Client: How does a nanobody grip a site where greasy side chains lie among charged and polar ones? The target is a SPOR domain-containing protein from Roseobacteraceae.

Target: MTPQKRIPLSLLGAATGLILASLATGAQAACYVEFKAKKDNPLQLFHEVVRIEGPCTQANARAQLQQRLARQGITLLKVMSVRDE

Starting nanobody: DVQLVESGGGLVQPGGSLRLSCAASGRIFSNSARGWFRQAPGKEREFVVAIFNSGGDDDAVSLEGRFTISRDNAKNTVYLQINSLRPEDTAVYYCASILLRSVPDPGNGEGVAYWGQGTLVTVSS

Folding the sequences together gives this model.
């Protein structure tokens, strides 16, 4: 008397859907920021693209880059673009 | 090689304005900026203003708001406008071509690849 183990389609679908949703949200959502910056004494100028963490917005990009660059004595001048890829 | 030729220096009164020109010849790199430095007698050369050659916008970085920079791409020329001139603005003004650096920066060297010969600005009372 072994009960037939029927895995509900909703459980398989939910687990598969959660995995696919997590992969689509986490694996494909990379935020790239194009910016211009400077460092003084001596003068150096920067125009680059880097990856950032968290929300892919102008505000988060500016805040995160400003802190990250400041540790190296680099002043953020402008966030040129923010791309969610 | 890039050659930079400054012009427009001279004698001006305090409170006046002056426009310096820097014509560039030779190879101009998109990964560079053009700018102005100055050196007063007995002082170190200091940064005044720069503008990026690329990025689609006319982005500028200046020592203070009295200094503005503009670019005429057809003439390969950048201009420094100096307003509200003061006696302490007396210096030799140098045009510069500045290579862009990567972050993190592995070096501490100045990024200027080419200097002009300089143009003298004298502000006298």
């Amino acid at each position: 008397m072994t009960p037939q183990k029927r895995i509900p389609l909703s459980l398989l679908g939910a687990a598969t859907g959660l995995i696919l949703a997590s992969l689509a949200t986490g694996a494909q959502a990379a935020c790239y920021v194009e910016f211009k910056a400077k460092k003084d004494n001596p003068l150096q100028l920067f125009h680059e693209v880097v990856r950032i963490e968290g929300p892919c917005t102008q505000a988060n990009a500016r805040a995160q880059l400003q802190q990250r660059l400041a540790r190296q004595g680099i002043t953020l001048l402008k966030v040129m673009s923010v791309r969610d890829e | 090689d890039v050659q930079l030729v400054e012009s427009g220096g001279g004698l001006v009164q305090p409170g006046g304005s002056l426009r310096l020109s820097c014509a560039a010849s030779g190879r101009i790199f998109s990964n560079s900026a053009r700018g102005w430095f100055r050196q007063a007698p007995g002082k170190e050369r200091e940064f005044v203003v720069a503008i990026f050659n690329s990025g689609g916008d006319d982005d500028a970085v200046s020592l203070e708001g009295r200094f503005t920079i503009s670019r005429d791409n057809a003439k390969n020329t950048v201009y420094l406008q100096i307003n509200s001139l003061r006696p302490e603005d007396t210096a030799v003004y140098y045009c510069a071509s500045i290579l862009l650096r990567s972050v993190p920066d592995p070096g501490n060297g100045e990024g200027v690849a080419y200097w002009g010969q300089g143009t003298l600005v004298t502000v006298s009372s």

Consultant: It has to cover the hydrophobic groups while leaving the polar ones partners or access to water. All structures and binding changes here are computed, not measured, and numbering is sequential along each chain. In the starting model, the binder's CDR3 runs along the target's Pro42 to Glu48, while CDR2 faces the target's Lys36 and Lys78.

Client: With leucine 100 to asparagine and glycine 107 to glutamate, does the binder retain less affinity?

Consultant: Yes, far less is predicted, and no reliable pose emerges. Binder Leu100 lay against the target's Leu45, and Gly107 hydrogen-bonded through its backbone to the target's Gln44. Losing greasy contact or loop flexibility could be responsible.

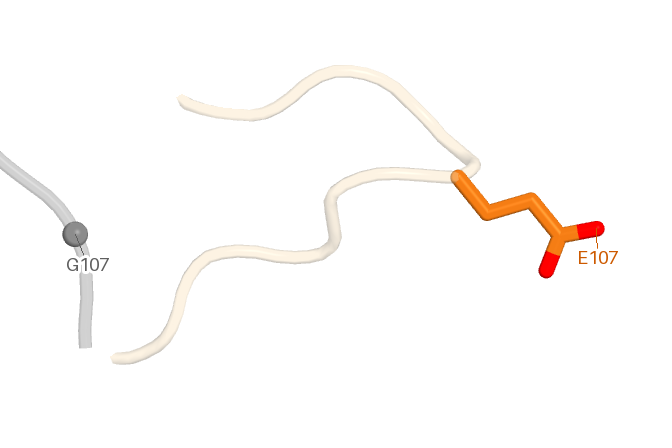
Glycine 107 to glutamate, overlaid on the earlier pose, with the old side chain gray, the new orange, and no target residue (otherwise blue) near enough to draw. These views use one predicted model apiece and draw its polar contacts as dashes; only those that persist from model to model count as bonds in the text.

Client: Assume isoleucine 98 to arginine, arginine 101 to proline and asparagine 108 to threonine. Is binding predicted to drop?

Consultant: Yes, steeply, with no convincing placement. Binder Ile98 touched the target's Leu45, Arg101 paired backbones with that leucine, and Asn108 was peripheral. A charge beside leucine and a proline, which lacks a backbone NH, are both plausible culprits.

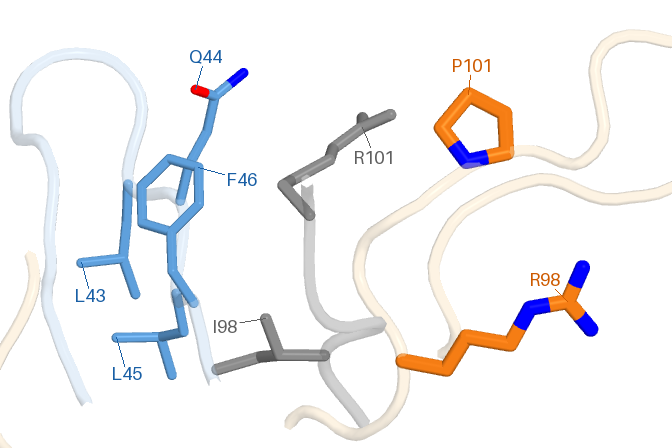
Arginine 101 to proline and isoleucine 98 to arginine, overlaid on the earlier pose beside target residues Leu43 to Phe46.

Client: Does it bind better with arginine 34 to methionine and leucine 100 to tyrosine?

Consultant: Yes, better in the prediction, making this the running best. Binder Tyr100 keeps the contact with the target's Leu45 and reaches its His47, plausibly thanks to the broad ring. The binder's Ser54 gains a hydrogen bond to target Lys36 and Pro106 meets target Phe46, though Gly111 loses its backbone bond to target Leu43. Neither residue at CDR1 position 34 makes steady contact, but an indirect contribution is possible.

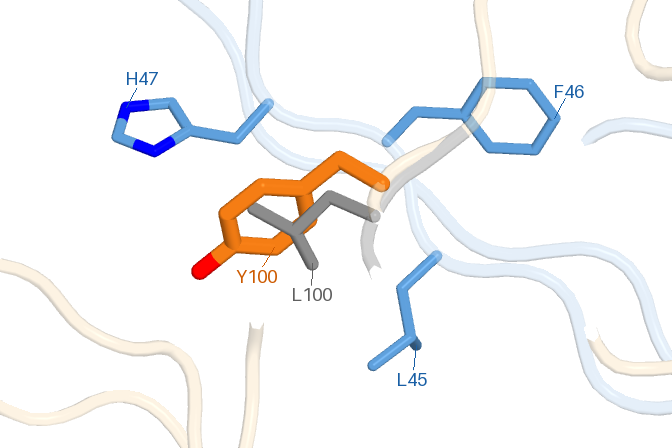
Leucine 100 to tyrosine, with the target's Leu45, Phe46 and His47.

Client: Do alanine 33 to phenylalanine and leucine 99 to isoleucine leave less affinity than the running best?

Consultant: Yes, the predicted loss is large, and the pose becomes uncertain. Both original residues only grazed the target's Leu45. Added bulk or altered branching may disturb how the binder's loops sit.

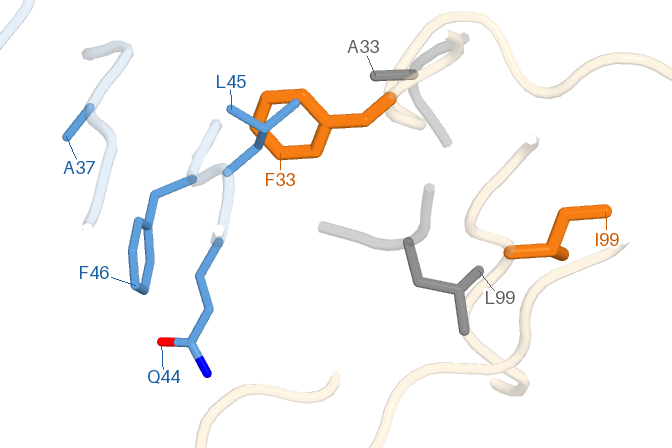
Alanine 33 to phenylalanine and leucine 99 to isoleucine, overlaid on the earlier pose near the target's Ala37 and Gln44 to Phe46.

Client: Assume tyrosine 100 to tryptophan. Is binding expected to drop?

Consultant: Yes, sharply. Tryptophan adds the target's Lys36 and Phe46 to the tyrosine's contacts, and new backbone bonds form. But Lys36 loses its salt bridge to binder Asp59 and its hydrogen bond to binder Ser54. The larger ring seems to crowd the lysine away from those partners.

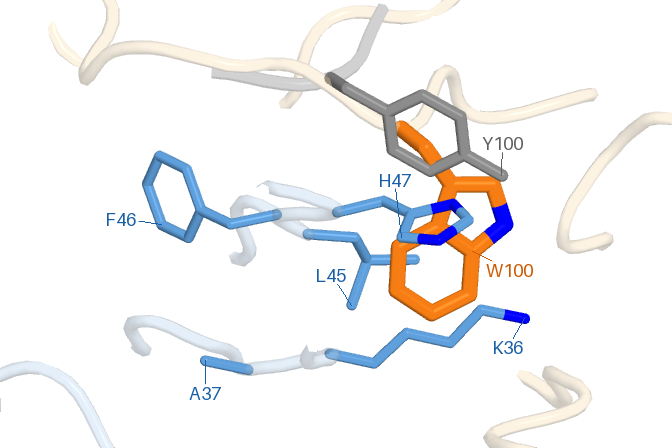
Tyrosine 100 to tryptophan, with the target's Lys36, Ala37 and Leu45 to His47.

Client: Is binding better with phenylalanine 52 to leucine and aspartate 59 to glutamate?

Consultant: No, it is predicted to be much worse, and the pose shifts. In CDR2, Phe52 spanned the target's Lys36, Leu45, His47 and Leu77; leucine reaches only Leu77. Glutamate loses Asp59's salt bridges to the target's Lys36 and Lys78. Shape and reach apparently matter even when chemical class is preserved.

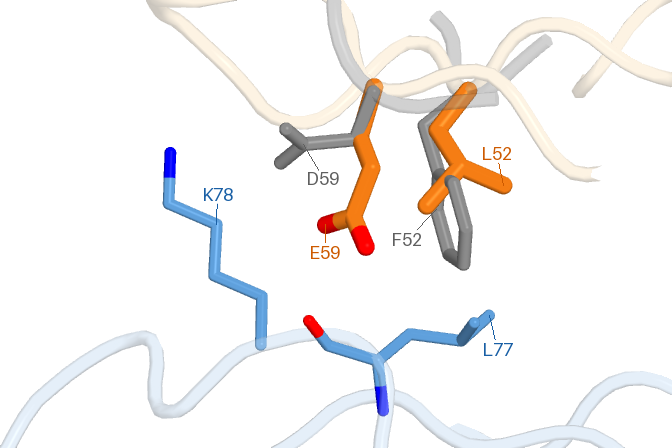
Phenylalanine 52 to leucine and aspartate 59 to glutamate near the target's Leu77 and Lys78, with the old binder overlaid on the new pose.

Client: Does arginine 101 to asparagine leave less affinity?

Consultant: Yes, less is predicted. Asparagine still touches the target's Gln44 and Phe46, keeps the backbone pairing with Leu45, and adds a hydrogen bond to Gln44. The contacts don't explain the loss; perhaps arginine's longer chain covers this surface better.

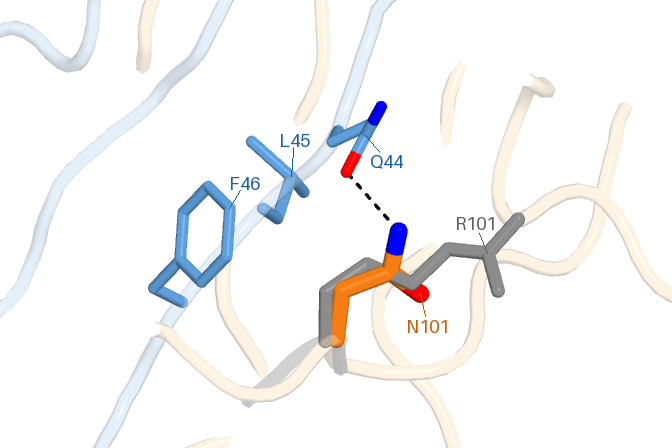
Arginine 101 to asparagine, with the target's Gln44, Leu45 and Phe46.

Client: Suppose glycine 109 to valine. Does predicted binding drop?

Consultant: Yes, it falls, although the backbone hydrogen bond to the target's Gln44 survives. A branched side chain may strain a turn that glycine makes easily.

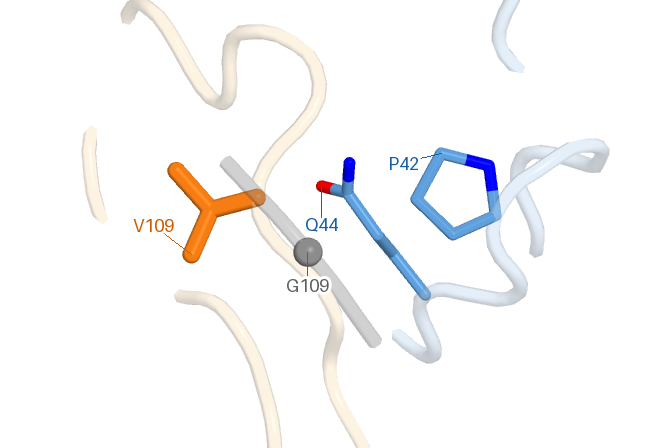
Glycine 109 to valine, with the target's Pro42 and Gln44.

Client: Is binding better with arginine 101 to tyrosine, glycine 109 to asparagine and glutamate 110 to arginine?

Consultant: No, far worse in the model. Binder Tyr101 keeps arginine's contacts, but positions 109 and 110 let go of the target's Gln44 and Pro42. Binder Gly107 also loses Gln44, and Val103 loses target Leu69. The loop seems to loosen, with no single substitution clearly responsible.

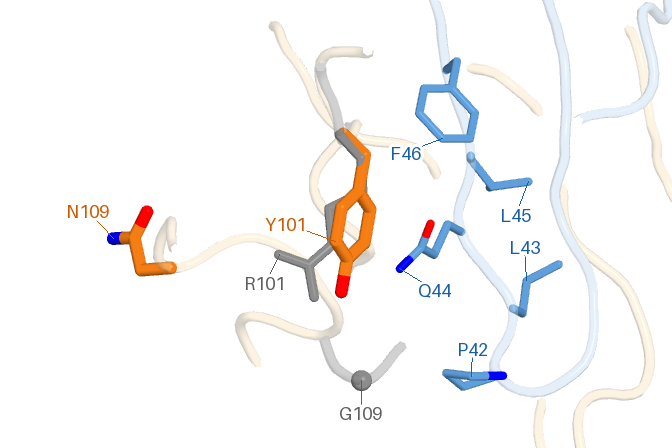
Arginine 101 to tyrosine and glycine 109 to asparagine, with target residues Pro42 to Phe46.

Client: With alanine 33 to threonine and isoleucine 98 to leucine, is less affinity retained?

Consultant: Yes, much less is expected, with no dependable pose. Binder Ile98 rested on the target's Leu45, and Ala33 brushed it. Such modest substitutions suggest a tight fit around that leucine.

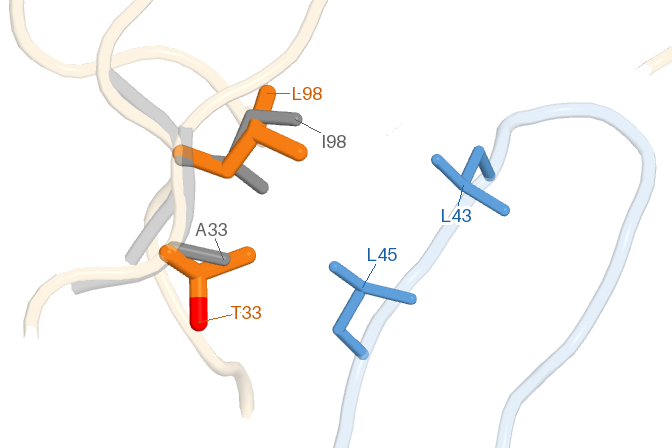
Isoleucine 98 to leucine and alanine 33 to threonine, overlaid on the earlier pose near the target's Leu43 and Leu45.

Client: Assume alanine 50 to isoleucine, phenylalanine 52 to aspartate and valine 103 to glutamate. Is a drop predicted?

Consultant: Yes, a large one, and the binder finds no settled position. Its Ala50 skimmed the target's Leu45, while Val103 nestled against the target's Phe35, Phe46, Glu48 and Leu69. Replacing both Phe52 and Val103 with acids probably forces charge onto greasy surfaces, and glutamate could also repel Glu48.

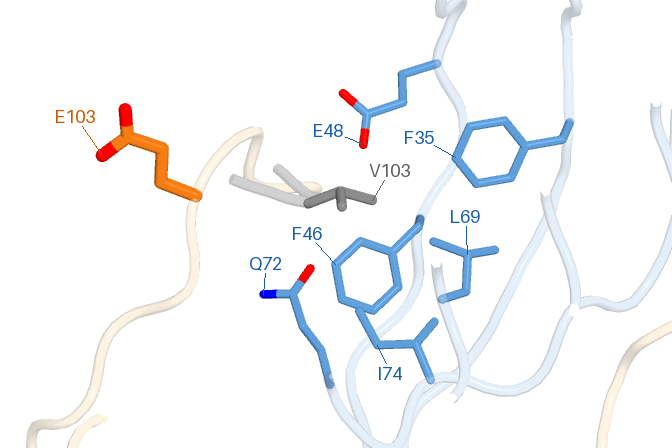
Valine 103 to glutamate, overlaid on the earlier pose among the target's Phe35, Phe46, Glu48, Leu69, Gln72 and Ile74.

Client: Does it bind better with glutamate 110 to aspartate?

Consultant: Yes, better by prediction, so this design becomes the running best. Glutamate leaned on the target's Pro42, whereas aspartate only brushes Pro42 and Leu43. The contacts don't account for the gain; the shorter acid may suit the loop's shape.

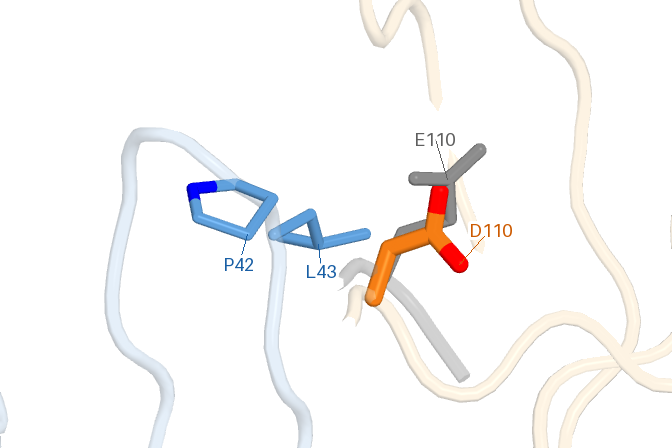
Glutamate 110 to aspartate, with the target's Pro42 and Leu43.

Client: Do proline 104 to alanine, aspartate 105 to glutamate and asparagine 108 to glycine leave less affinity?

Consultant: No, more is predicted, and all three carry forward. Binder position 104 loses its backbone bond to the target's Gln72, 105 still has no steady contact, and 108 still grazes target Gln44. Binder Val103 gains the target's Ile74, while Pro106 leaves target Phe46. A more pliable loop may seat the valine better.

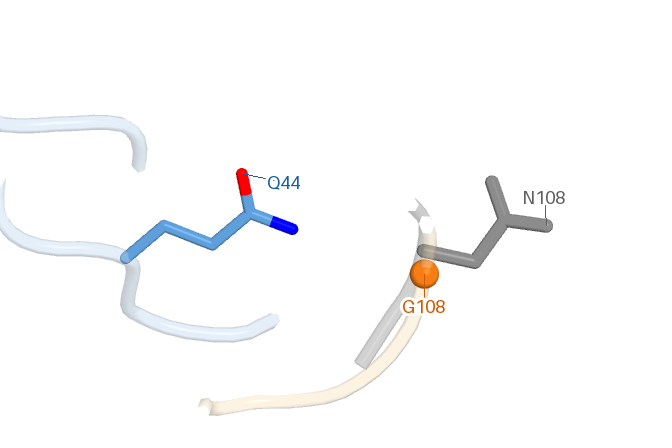
Asparagine 108 to glycine, with the target's Gln44.

Client: Assume phenylalanine 52 to glutamate, valine 103 to tyrosine and glycine 109 to isoleucine. Is binding predicted to drop?

Consultant: Yes, heavily, leaving no trustworthy pose. Any of them could contribute: an acid replaces the ring over the target's Leu45 and Leu77, tyrosine may overfill valine's niche, and isoleucine may stiffen the turn beside the target's Gln44.

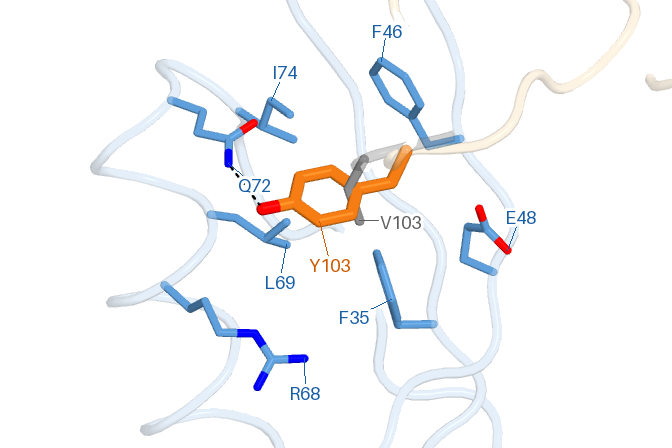
Valine 103 to tyrosine, with the target's Phe35, Phe46, Glu48, Arg68, Leu69, Gln72 and Ile74.

Client: Is binding better with tyrosine 100 to leucine and glycine 109 to leucine?

Consultant: No, it is computed to be worse. Binder Leu100 touches the target's Leu45 and His47, as tyrosine did, and Ser54 gains a hydrogen bond to His47. Binder Leu109, however, loses the bond to target Gln44, so the decline cannot be pinned on removing tyrosine.

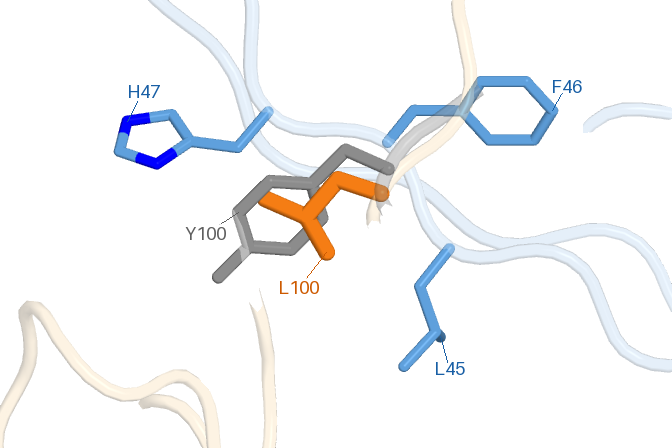
Tyrosine 100 to leucine, with the target's Leu45, Phe46 and His47.

Client: With aspartate 57 to histidine and glycine 109 to valine, is less affinity retained?

Consultant: Yes, far less is predicted, and the pose moves. Binder Asp57 formed a salt bridge with the target's Lys78 and touched Met80; histidine does neither. Binder Val109 loses the bond to target Gln44, and Asp59 parts from target Lys36. Valine was already unfavorable alone, and losing the acid probably compounds that.

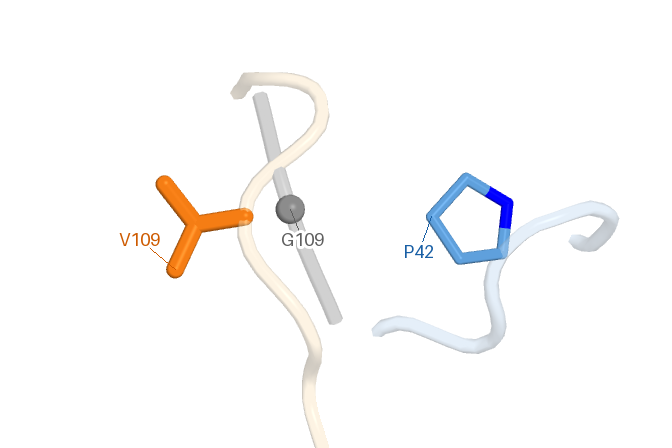
Glycine 109 to valine, with the target's Pro42.

Client: Which design is best overall?

Consultant: The one combining arginine 34 to methionine, leucine 100 to tyrosine, proline 104 to alanine, aspartate 105 to glutamate, asparagine 108 to glycine and glutamate 110 to aspartate. It is predicted to bind far better than the start, with a confidently modelled interface.

Final nanobody: DVQLVESGGGLVQPGGSLRLSCAASGRIFSNSAMGWFRQAPGKEREFVVAIFNSGGDDDAVSLEGRFTISRDNAKNTVYLQINSLRPEDTAVYYCASILYRSVAEPGGGDGVAYWGQGTLVTVSS

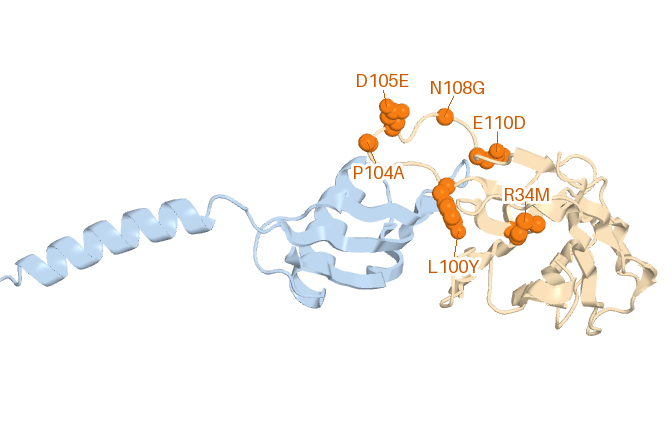
The final complex, with the target pale blue, the binder pale orange and side chains that differ from the start as orange spheres.

Client: What does this target want from a binder?

Consultant: The predictions favor hydrophobic cover for the target's Leu45 from binder Phe52, Ile98 and Tyr100, and a compact Val103 against the target's Phe35, Phe46, Leu69 and Ile74. They favor short acids at binder positions 57 and 59 facing the target's lysines, and aspartate at 110. Along the target's Gln44 to Phe46, they favor backbone hydrogen bonds from binder Arg101, Gly107 and Gly109.

They disfavor tryptophan at binder position 100, asparagine at 101 and valine at 109. Charges on the greasy patches and extra bulk at 33 or 103 also look worth avoiding, though that evidence comes only from combined substitutions.